An antibody Fv against a 10 kDa chaperonin

We began with an antibody Fv seated against strands and loops of a 10 kDa chaperonin from Planctomycetota. All structures and effects on binding came from a prediction model, and none from the laboratory.

Target: MGTSSSNKSQIEVVEPIGSRVLIRKDEDKKITKVGIHLPDKIEIPTITGRIVSISAQVDRDEDYPIRQYDRVLFNPKHGVPVDFEGDNRLFVIPVEDVVAVFRRES

Starting design: VH: DVQLQQSGAELVRPGASVKLSCKASGYNLKYVIEHWVKQTPVHGLEWIGAIVFYNGRTAYSQKFKGKATKTADKSSSTAYMELRSLTSEDSAVYYCTIRDLLIEYSNYWGQGTLVTVSS VL: DIVMTQSPKSMSMSVGERVTLSCKASENVGYDLSWYQQKPEQSPKLLIYGASKRHTGVPDRFTGSGSATDFTLTLSSVQAEDLADYYCGQDFDIPLTFGAGTKLELK

Computed backbone of the complex, before any changes:
Amino acid sequence: MGTSSSNKSQIEVVEPIGSRVLIRKDEDKKITKVGIHLPDKIEIPTITGRIVSISAQVDRDEDYPIRQYDRVLFNPKHGVPVDFEGDNRLFVIPVEDVVAVFRRES
Amino acid sequence: DVQLQQSGAELVRPGASVKLSCKASGYNLKYVIEHWVKQTPVHGLEWIGAIVFYNGRTAYSQKFKGKATKTADKSSSTAYMELRSLTSEDSAVYYCTIRDLLIEYSNYWGQGTLVTVSS
Amino acid sequence: DIVMTQSPKSMSMSVGERVTLSCKASENVGYDLSWYQQKPEQSPKLLIYGASKRHTGVPDRFTGSGSATDFTLTLSSVQAEDLADYYCGQDFDIPLTFGAGTKLELK
């Protein structure tokens, strides 16, 4: 019972501004073979994720050939976490910290 | 009120093409990945391909490359899938379904479109 | 392609029984595993996403667990309205792939 008619979020979009992108970080894969979740999140040296959105400035810049849904490798050091409906995997990242794009097909 | 409305059933002859549609209403498509799934008794659920709604990028299962072509029209909130060179193997129910890059839990399915290929 | 293997293929149950469905992936998919319910003459509905998170409106009797390659869906007490086919699907990598399904029948 707890979910009455409060289904309208005040934030329907999250858009990066300036030279920034919004990324959903991939979940860590350091789960034991029996599925036991470790007490603390263990960071993997390689940080990958998917582009959720790109700023208008990045979108217009031919030097950054990245698009929505691209899988990327990025440096999270200067990332700003976005707490959107309890989601812990959203980050706004300076575009210069996106270091590679994974492309599957040409 | 979110709804994915698929186009109506198709009865077609071998060798023809058909273009199926999926219109979304009541949902912001800015972060949406729209997928198509084929269902038959023999093969179960098979992913055909997807389109990133706002930038038009597509991906296809290898089995359906050359068979299926996906497009999207942002102004009408409608995505399309064309199936070419139809054979009886293409007779199936086809579903569109959407997921959201921002809202991880968001998932909606259309009602399905029956395609029957017979001579 | 990542192969998803479900077991059992079908099972018959009485109302109130506990049911466990298995889904195994041929490669590590992390937590990118969803469970779907499909009732006769209906489209699939999302039950569980992220391996263990219940979709909106899904009763507490449905519990997803597992990671990497081994996943389970547990119904703690089967109800009459749970008669359906249940599918797992991975959305870690394209092509997205589904298991062959488990048919749940009531005795």
């Amino acid at each position: 019972m707890g979910t009455s008619s409060s289904n309208k979020s005040q934030i329907e979009v999250v858009e990066p501004i300036g030279s920034r992108v919004l990324i959903r970080k991939d979940e860590d894969k350091k789960i034991t073979k029996v599925g036991i979740h470790l007490p603390d999140k263990i960071e993997i040296p390689t940080i990958t994720g998917r582009i959720v959105s790109i700023s208008a400035q990045v979108d217009r810049d031919e030097d950054y050939p990245i698009r929505q849904y691209d899988r990327v490798l990025f440096n999270p050091k200067h990332g700003v976490p976005v707490d959107f409906e309890g989601d812990n995997r959203l980050f706004v990242i300076p575009v210069e910290d996106v270091v590679a794009v994974f492309r599957r097909e040409s | 009120d979110v709804q994915l409305q698929q186009s109506g059933a198709e009865l077609v002859r071998p060798g023809a093409s058909v273009k199926l549609s999926c219109k979304a209403s009541g949902y912001n498509l800015k972060y949406v990945i729209e997928h198509w799934v084929k269902q038959t008794p023999v093969h179960g659920l098979e992913w055909i391909g997807a389109i990133v709604f706002y930038n038009g990028r597509t991906a296809y299962s290898q089995k359906f490359k050359g068979k299926a072509t996906k497009t999207a029209d942002k102004s009408s909130s409608t995505a399309y899938m064309e199936l070419r060179s139809l054979t009886s193997e293409d007779s199936a129910v086809y579903y569109c379904t959407i997921r959201d890059l921002l809202i991880e839990y968001s998932n909606y399915w259309g009602q399905g479109t029956l395609v029957t290929v017979s001579s | 392609d990542i192969v998803m293997t479900q077991s059992p293929k079908s099972m018959s149950m009485s109302v109130g029984e506990r049911v466990t469905l298995s889904c195994k992936a041929s490669e590590n998919v992390g937590y990118d595993l969803s469970w779907y319910q499909q009732k006769p003459e209906q489209s699939p509905k999302l039950l569980i996403y992220g391996a263990s998170k219940r979709h909106t409106g899904v009763p507490d009797r449905f519990t997803g667990s597992g990671s990497a390659t081994d996943f389970t869906l547990t119904l703690s007490s089967v109800q009459a309205e749970d008669l359906a086919d249940y599918y797992c699907g991975q959305d870690f990598d394209i092509p997205l792939t589904f298991g062959a399904g488990t048919k749940l029948e009531l005795k």

With each chain numbered sequentially, heavy CDR-H1 lay along target V13 to E15, and CDR-H2 faced target R67 to D70. CDR-H3 reached target R24, V52 and F84, while the light chain touched target E27 and R104.

Trial 1. We first combined heavy I103R in CDR-H3 with light I94T in CDR-L3. The isoleucines had rested against target F84 and R104, respectively. The pair increased the binder's predicted affinity and became part of the parent sequence. The arginine kept the F84 contact, formed a salt bridge with target E85 and hydrogen-bonded to the backbone of target I11 and E12. The threonine made a backbone hydrogen bond with target R104. Arginine's long stem and charged tip plausibly suited a ring beside an acid, though either substitution could have contributed.

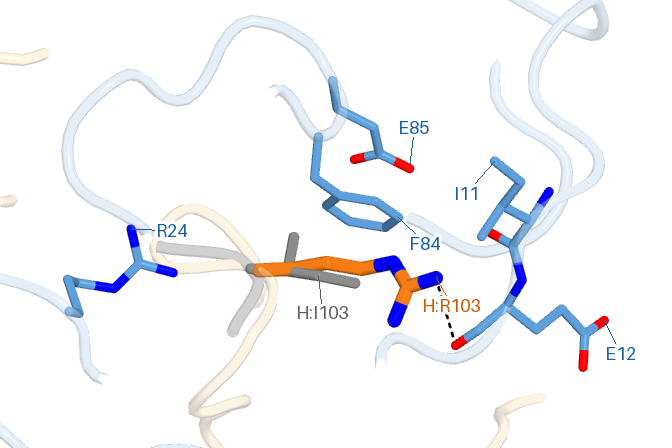
Heavy I103R near target I11, E12, F84 and E85, with the old side chain gray, the new one orange and target residues blue. Throughout, dashed lines are the polar contacts of just the one model drawn; the text goes by what most predictions agree on, which may be fewer bonds.

Trial 2. Next came heavy Y31L and light L96A. The CDR-H1 tyrosine had touched target V13, E15 and V52, hydrogen-bonding to E15 and the V14 backbone; light L96 had no steady contact. Under these substitutions, predicted affinity moved downward. Leucine retained only V13, and the alanine stayed clear of the target. Losing the ring and its hydrogen bonds was a likely cost.

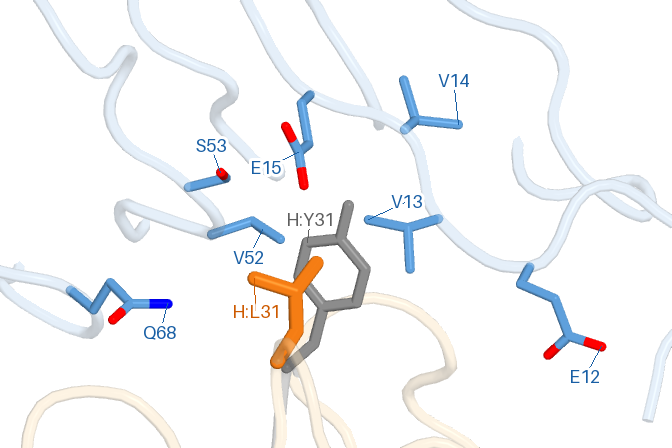
Heavy Y31L beside target V13, V14, E15 and V52.

Trial 3. Heavy R103N and Y105L replaced two CDR-H3 residues that engaged target E85, the arginine also reaching target I11, E12 and F84. Relative to the parent sequence, they seemed to strongly disfavor complex formation in the model. Asparagine only grazed target R24 and E85, and leucine found no lasting partner. The shorter, uncharged side chains probably left E85 poorly matched.

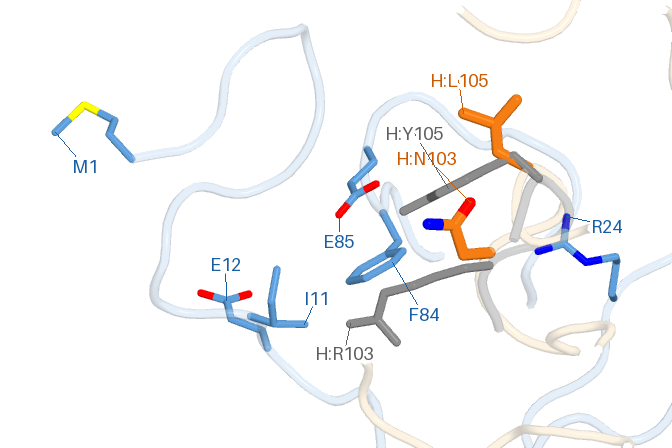
Heavy R103N and Y105L near target E12, R24, F84 and E85.

Trial 4. We then tested heavy I33M and R57Q. The isoleucine had leaned on target Y69. The CDR-H2 arginine had touched target R67 and paired with D70, close to the positive charges of target R67 and R103. The change did not appreciably alter predicted affinity, and we kept the parent sequence. Methionine still met Y69, adding a backbone hydrogen bond, and glutamine still met R67. Relief from repulsion may have offset the lost salt bridge.

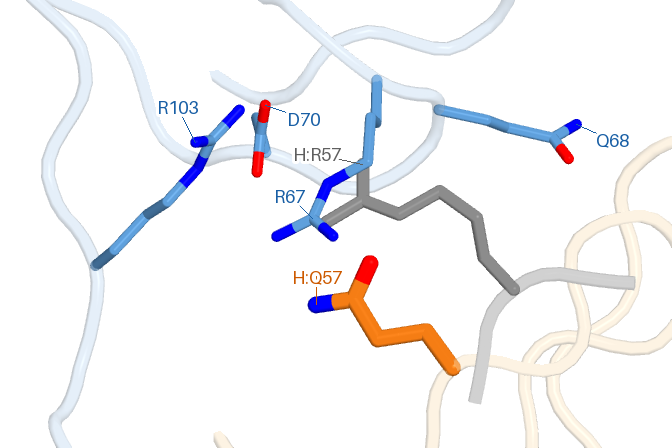
Heavy R57Q among target R67, Q68, D70 and R103.

Trial 5. Heavy Y27D altered a residue without a steady target contact, while heavy Y31W enlarged the ring beside target V13 to E15. Computed affinity fell. The binder shifted, and the aspartate gained no partner. Tryptophan covered target V13, E15, V52 and S53 but made neither of tyrosine's hydrogen bonds, suggesting that bulk could not replace them.

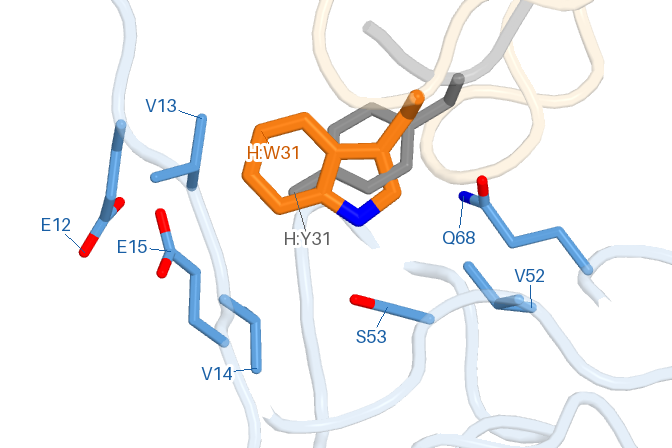
Heavy Y31W beside target V13, E15, V52 and S53.

Trial 6. Heavy V52S in CDR-H2 and heavy L101R in CDR-H3 replaced two residues lying against target Q68 and Y69; the leucine also touched target V52 and made a backbone hydrogen bond with R24. The pair appeared to work heavily against the modelled complex. Serine hydrogen-bonded to Q68 and arginine to Y69, but the binder moved, and heavy Y31 lost target E15. The new polar bonds apparently could not repay the lost nonpolar packing.

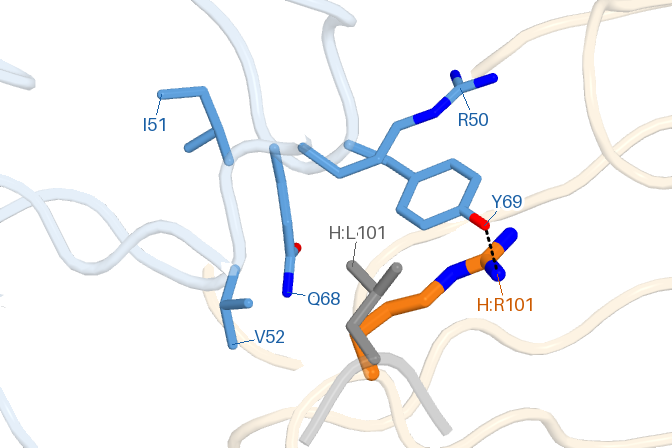
Heavy L101R near target R50, V52, Q68 and Y69.

Trial 7. Here we made heavy Y31I and light Y31D. The heavy tyrosine had bonded to target V14 and E15, and the light one, in CDR-L1, had lain against target E27. Together they sharply decreased predicted affinity. In a shifted complex, isoleucine merely brushed target V13 and S53, while aspartate sat near the negative charge of target E27. Lost contacts and repulsion may both have mattered.

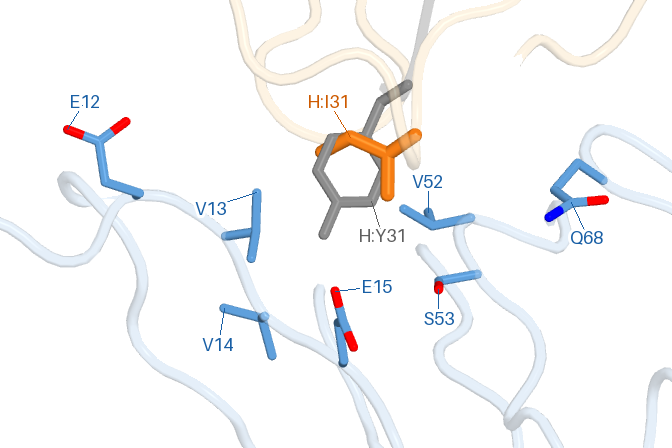
Heavy Y31I near target V13, V14, E15 and S53.

Trial 8. We introduced light D32Y in CDR-L1 and light S52Y in CDR-L2. The aspartate had formed a salt bridge with target R71, and the serine had no regular partner. Predicted affinity moved upward, and both substitutions joined the parent sequence. Light Y32 lay against target D26 and hydrogen-bonded to D26 and R89. Light Y52 both touched and hydrogen-bonded to target E27. Rings bearing hydroxyls seemed to suit this acidic loop enough to outweigh the lost salt bridge, though neither was tested alone.

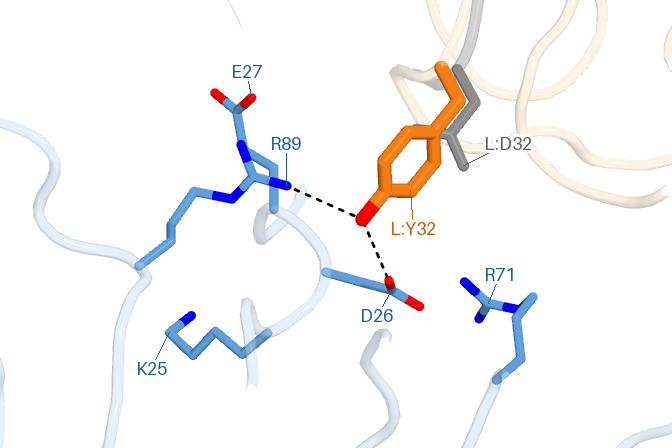
Light D32Y among target D26, E27, R71 and R89.

Trial 9. Heavy Y31H revisited the tyrosine at target V13 to E15. With it came heavy E104L, replacing a CDR-H3 glutamate paired with target R89 but near the acidic D87. Against the new parent sequence, the pair was predicted to disfavor complex formation. Histidine touched target V13, V52 and S53 and kept a hydrogen bond to E15, but not to V14. Leucine settled against target R24. Either the missing V14 bond or the lost salt bridge could have been responsible.

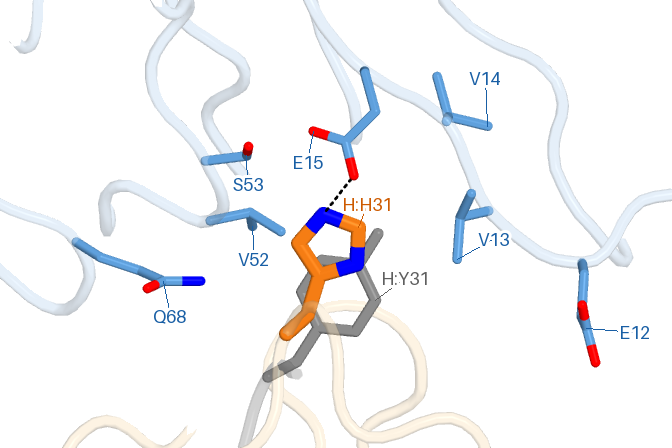
Heavy Y31H beside target V13, V14, E15, V52 and S53.

Trial 10. Heavy E104L again removed the partner of target R89, now alongside heavy K30A, whose CDR-H1 lysine had formed a salt bridge with target E15. The change lowered the binder's expected affinity. Alanine kept only the backbone hydrogen bond with target Q68, leucine again met target R24, and heavy Y31 lost its hold on E15. Giving up both salt bridges offered a plausible explanation, without showing which mattered more.

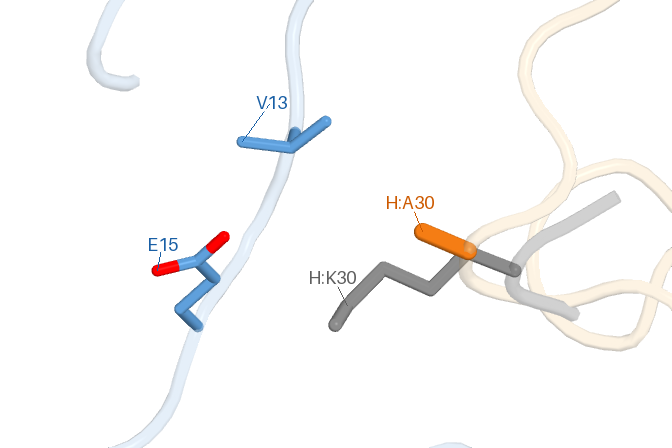
Heavy K30A near target V13 and E15.

Trial 11. We next made heavy L102E and R103E. The leucine had nestled among target V14, V52, F84 and L90, with a backbone hydrogen bond to R24. The arginine had engaged target E12, F84 and E85. Computed affinity dropped steeply. The model could not place this variant reliably, so its contacts were unknown. Presumably one glutamate was ill suited to the hydrophobic patch, and the other was repelled by the nearby acids.

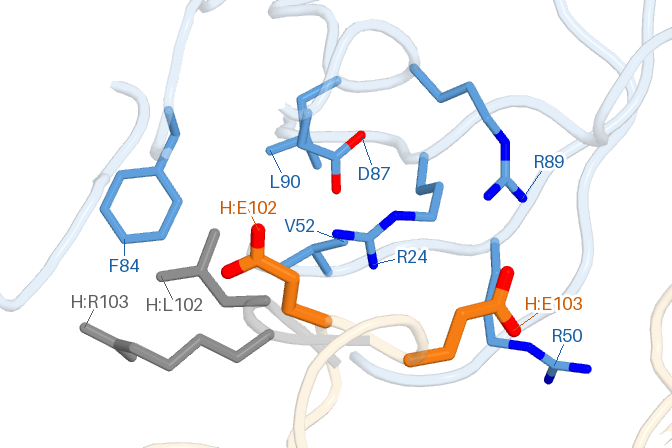
Heavy L102E and R103E, with the variant laid onto the parent sequence's pose, near target R24, V52, F84 and L90.

Trial 12. Heavy Y31M, at the tyrosine bonded to target V14 and E15, accompanied light F92D. That CDR-L3 phenylalanine had rested on target R71 and made a backbone hydrogen bond with R50. In the model, the pair seemed to disfavor the complex. Aspartate kept the R50 bond and gained a salt bridge and a backbone hydrogen bond with R71. Methionine touched target V14, E15 and S53 without hydrogen bonding. Every replacement of heavy Y31 had lost the V14 bond, a possible common cause, although each came with another substitution.

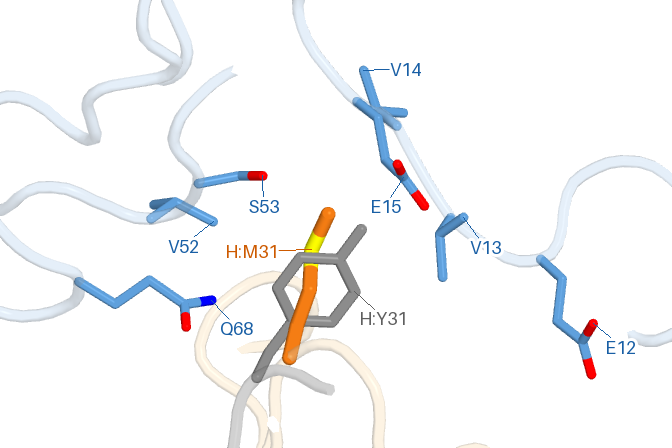
Heavy Y31M beside target V14, E15 and S53.

Trial 13. We paired heavy K30R with heavy Y54H. The lysine had engaged target E15 and Q68, while the CDR-H2 tyrosine had only skimmed Q68. Predicted affinity was essentially unaltered, so the parent sequence stood. Arginine preserved the E15 salt bridge and the Q68 backbone bond, and histidine remained peripheral. Either positive side chain apparently served at heavy position 30.

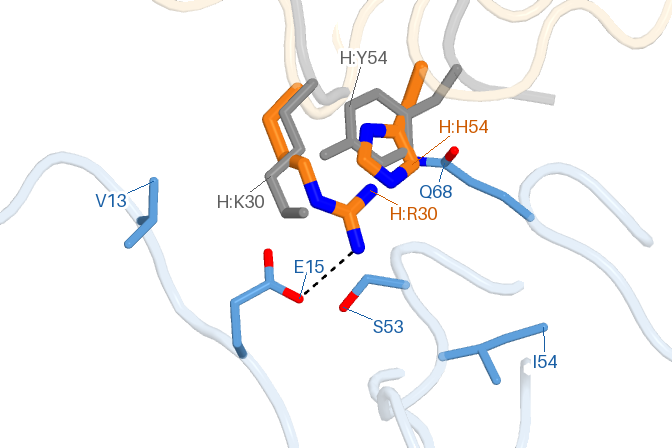
Heavy K30R and Y54H near target E15, S53 and Q68.

Trial 14. Light Y31F removed the hydroxyl from the ring against target E27. Light T94I restored the original residue where threonine had touched target Y69 and made a backbone bond with R104. Modelled affinity hardly moved, and neither was adopted. Phenylalanine kept its contact, and isoleucine retained Y69 but lost the R104 bond. This hinted, without proving it, that heavy I103R had supplied most of the gain in trial 1.

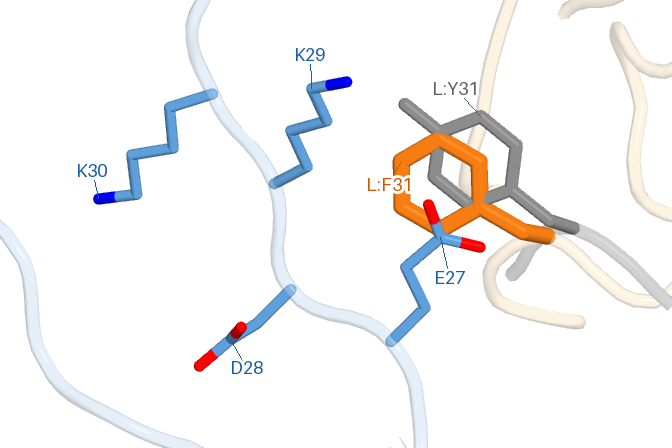
Light Y31F beside target E27 and D28.

Trial 15. Light Y31F, at the ring facing target E27, returned with heavy R57F, at the arginine beside target R67 and D70. Complex formation seemed largely unaffected in the prediction, and the parent sequence remained. Light F31 touched target E27 and D28, while heavy F57 lay against R67. As with glutamine, losing both attraction and repulsion at heavy position 57 may have roughly balanced out.

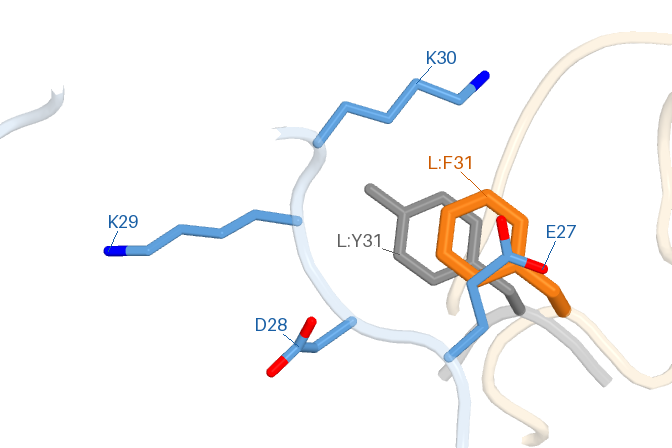
Light Y31F near target E27, D28 and K29.

The best design overall came from trial 8 and carried heavy I103R with light D32Y, S52Y and I94T. It was predicted to bind far better than the start, with moderate confidence in the modelled interface.

Final design: VH: DVQLQQSGAELVRPGASVKLSCKASGYNLKYVIEHWVKQTPVHGLEWIGAIVFYNGRTAYSQKFKGKATKTADKSSSTAYMELRSLTSEDSAVYYCTIRDLLREYSNYWGQGTLVTVSS VL: DIVMTQSPKSMSMSVGERVTLSCKASENVGYYLSWYQQKPEQSPKLLIYGAYKRHTGVPDRFTGSGSATDFTLTLSSVQAEDLADYYCGQDFDTPLTFGAGTKLELK

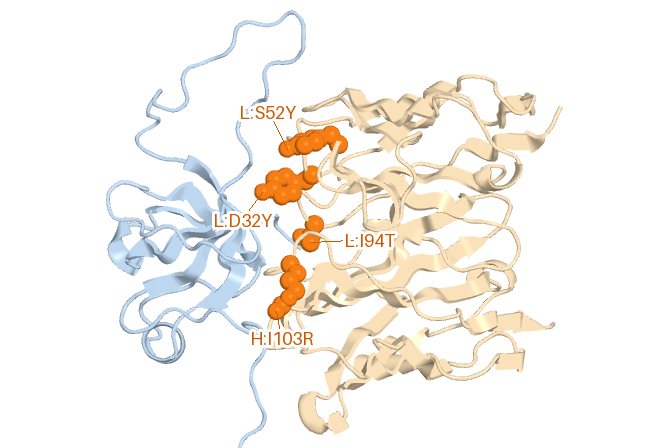
The whole final complex, with the target pale blue, the binder pale orange and side chains that differ from the start as orange spheres.

So what did this target want? With substitutions always paired, individual preferences remained inferences. The predictions favored a nonpolar center, with heavy V52 and L101 against target Q68 and Y69, and heavy L102 among target V14, V52, F84 and L90. Around it, they favored tyrosine at heavy 31, lysine or arginine at heavy 30 for target E15, heavy R103 and Y105 for target E85, and heavy E104 for target R89. Tyrosines at light 32 and 52 suited target D26 and E27, while heavy 33, 54 and 57 and light 94 tolerated the alternatives tried. The predictions argued against putting charge in the nonpolar center, placing acids beside target E27 or E85, and surrendering the hydrogen bonds of heavy Y31.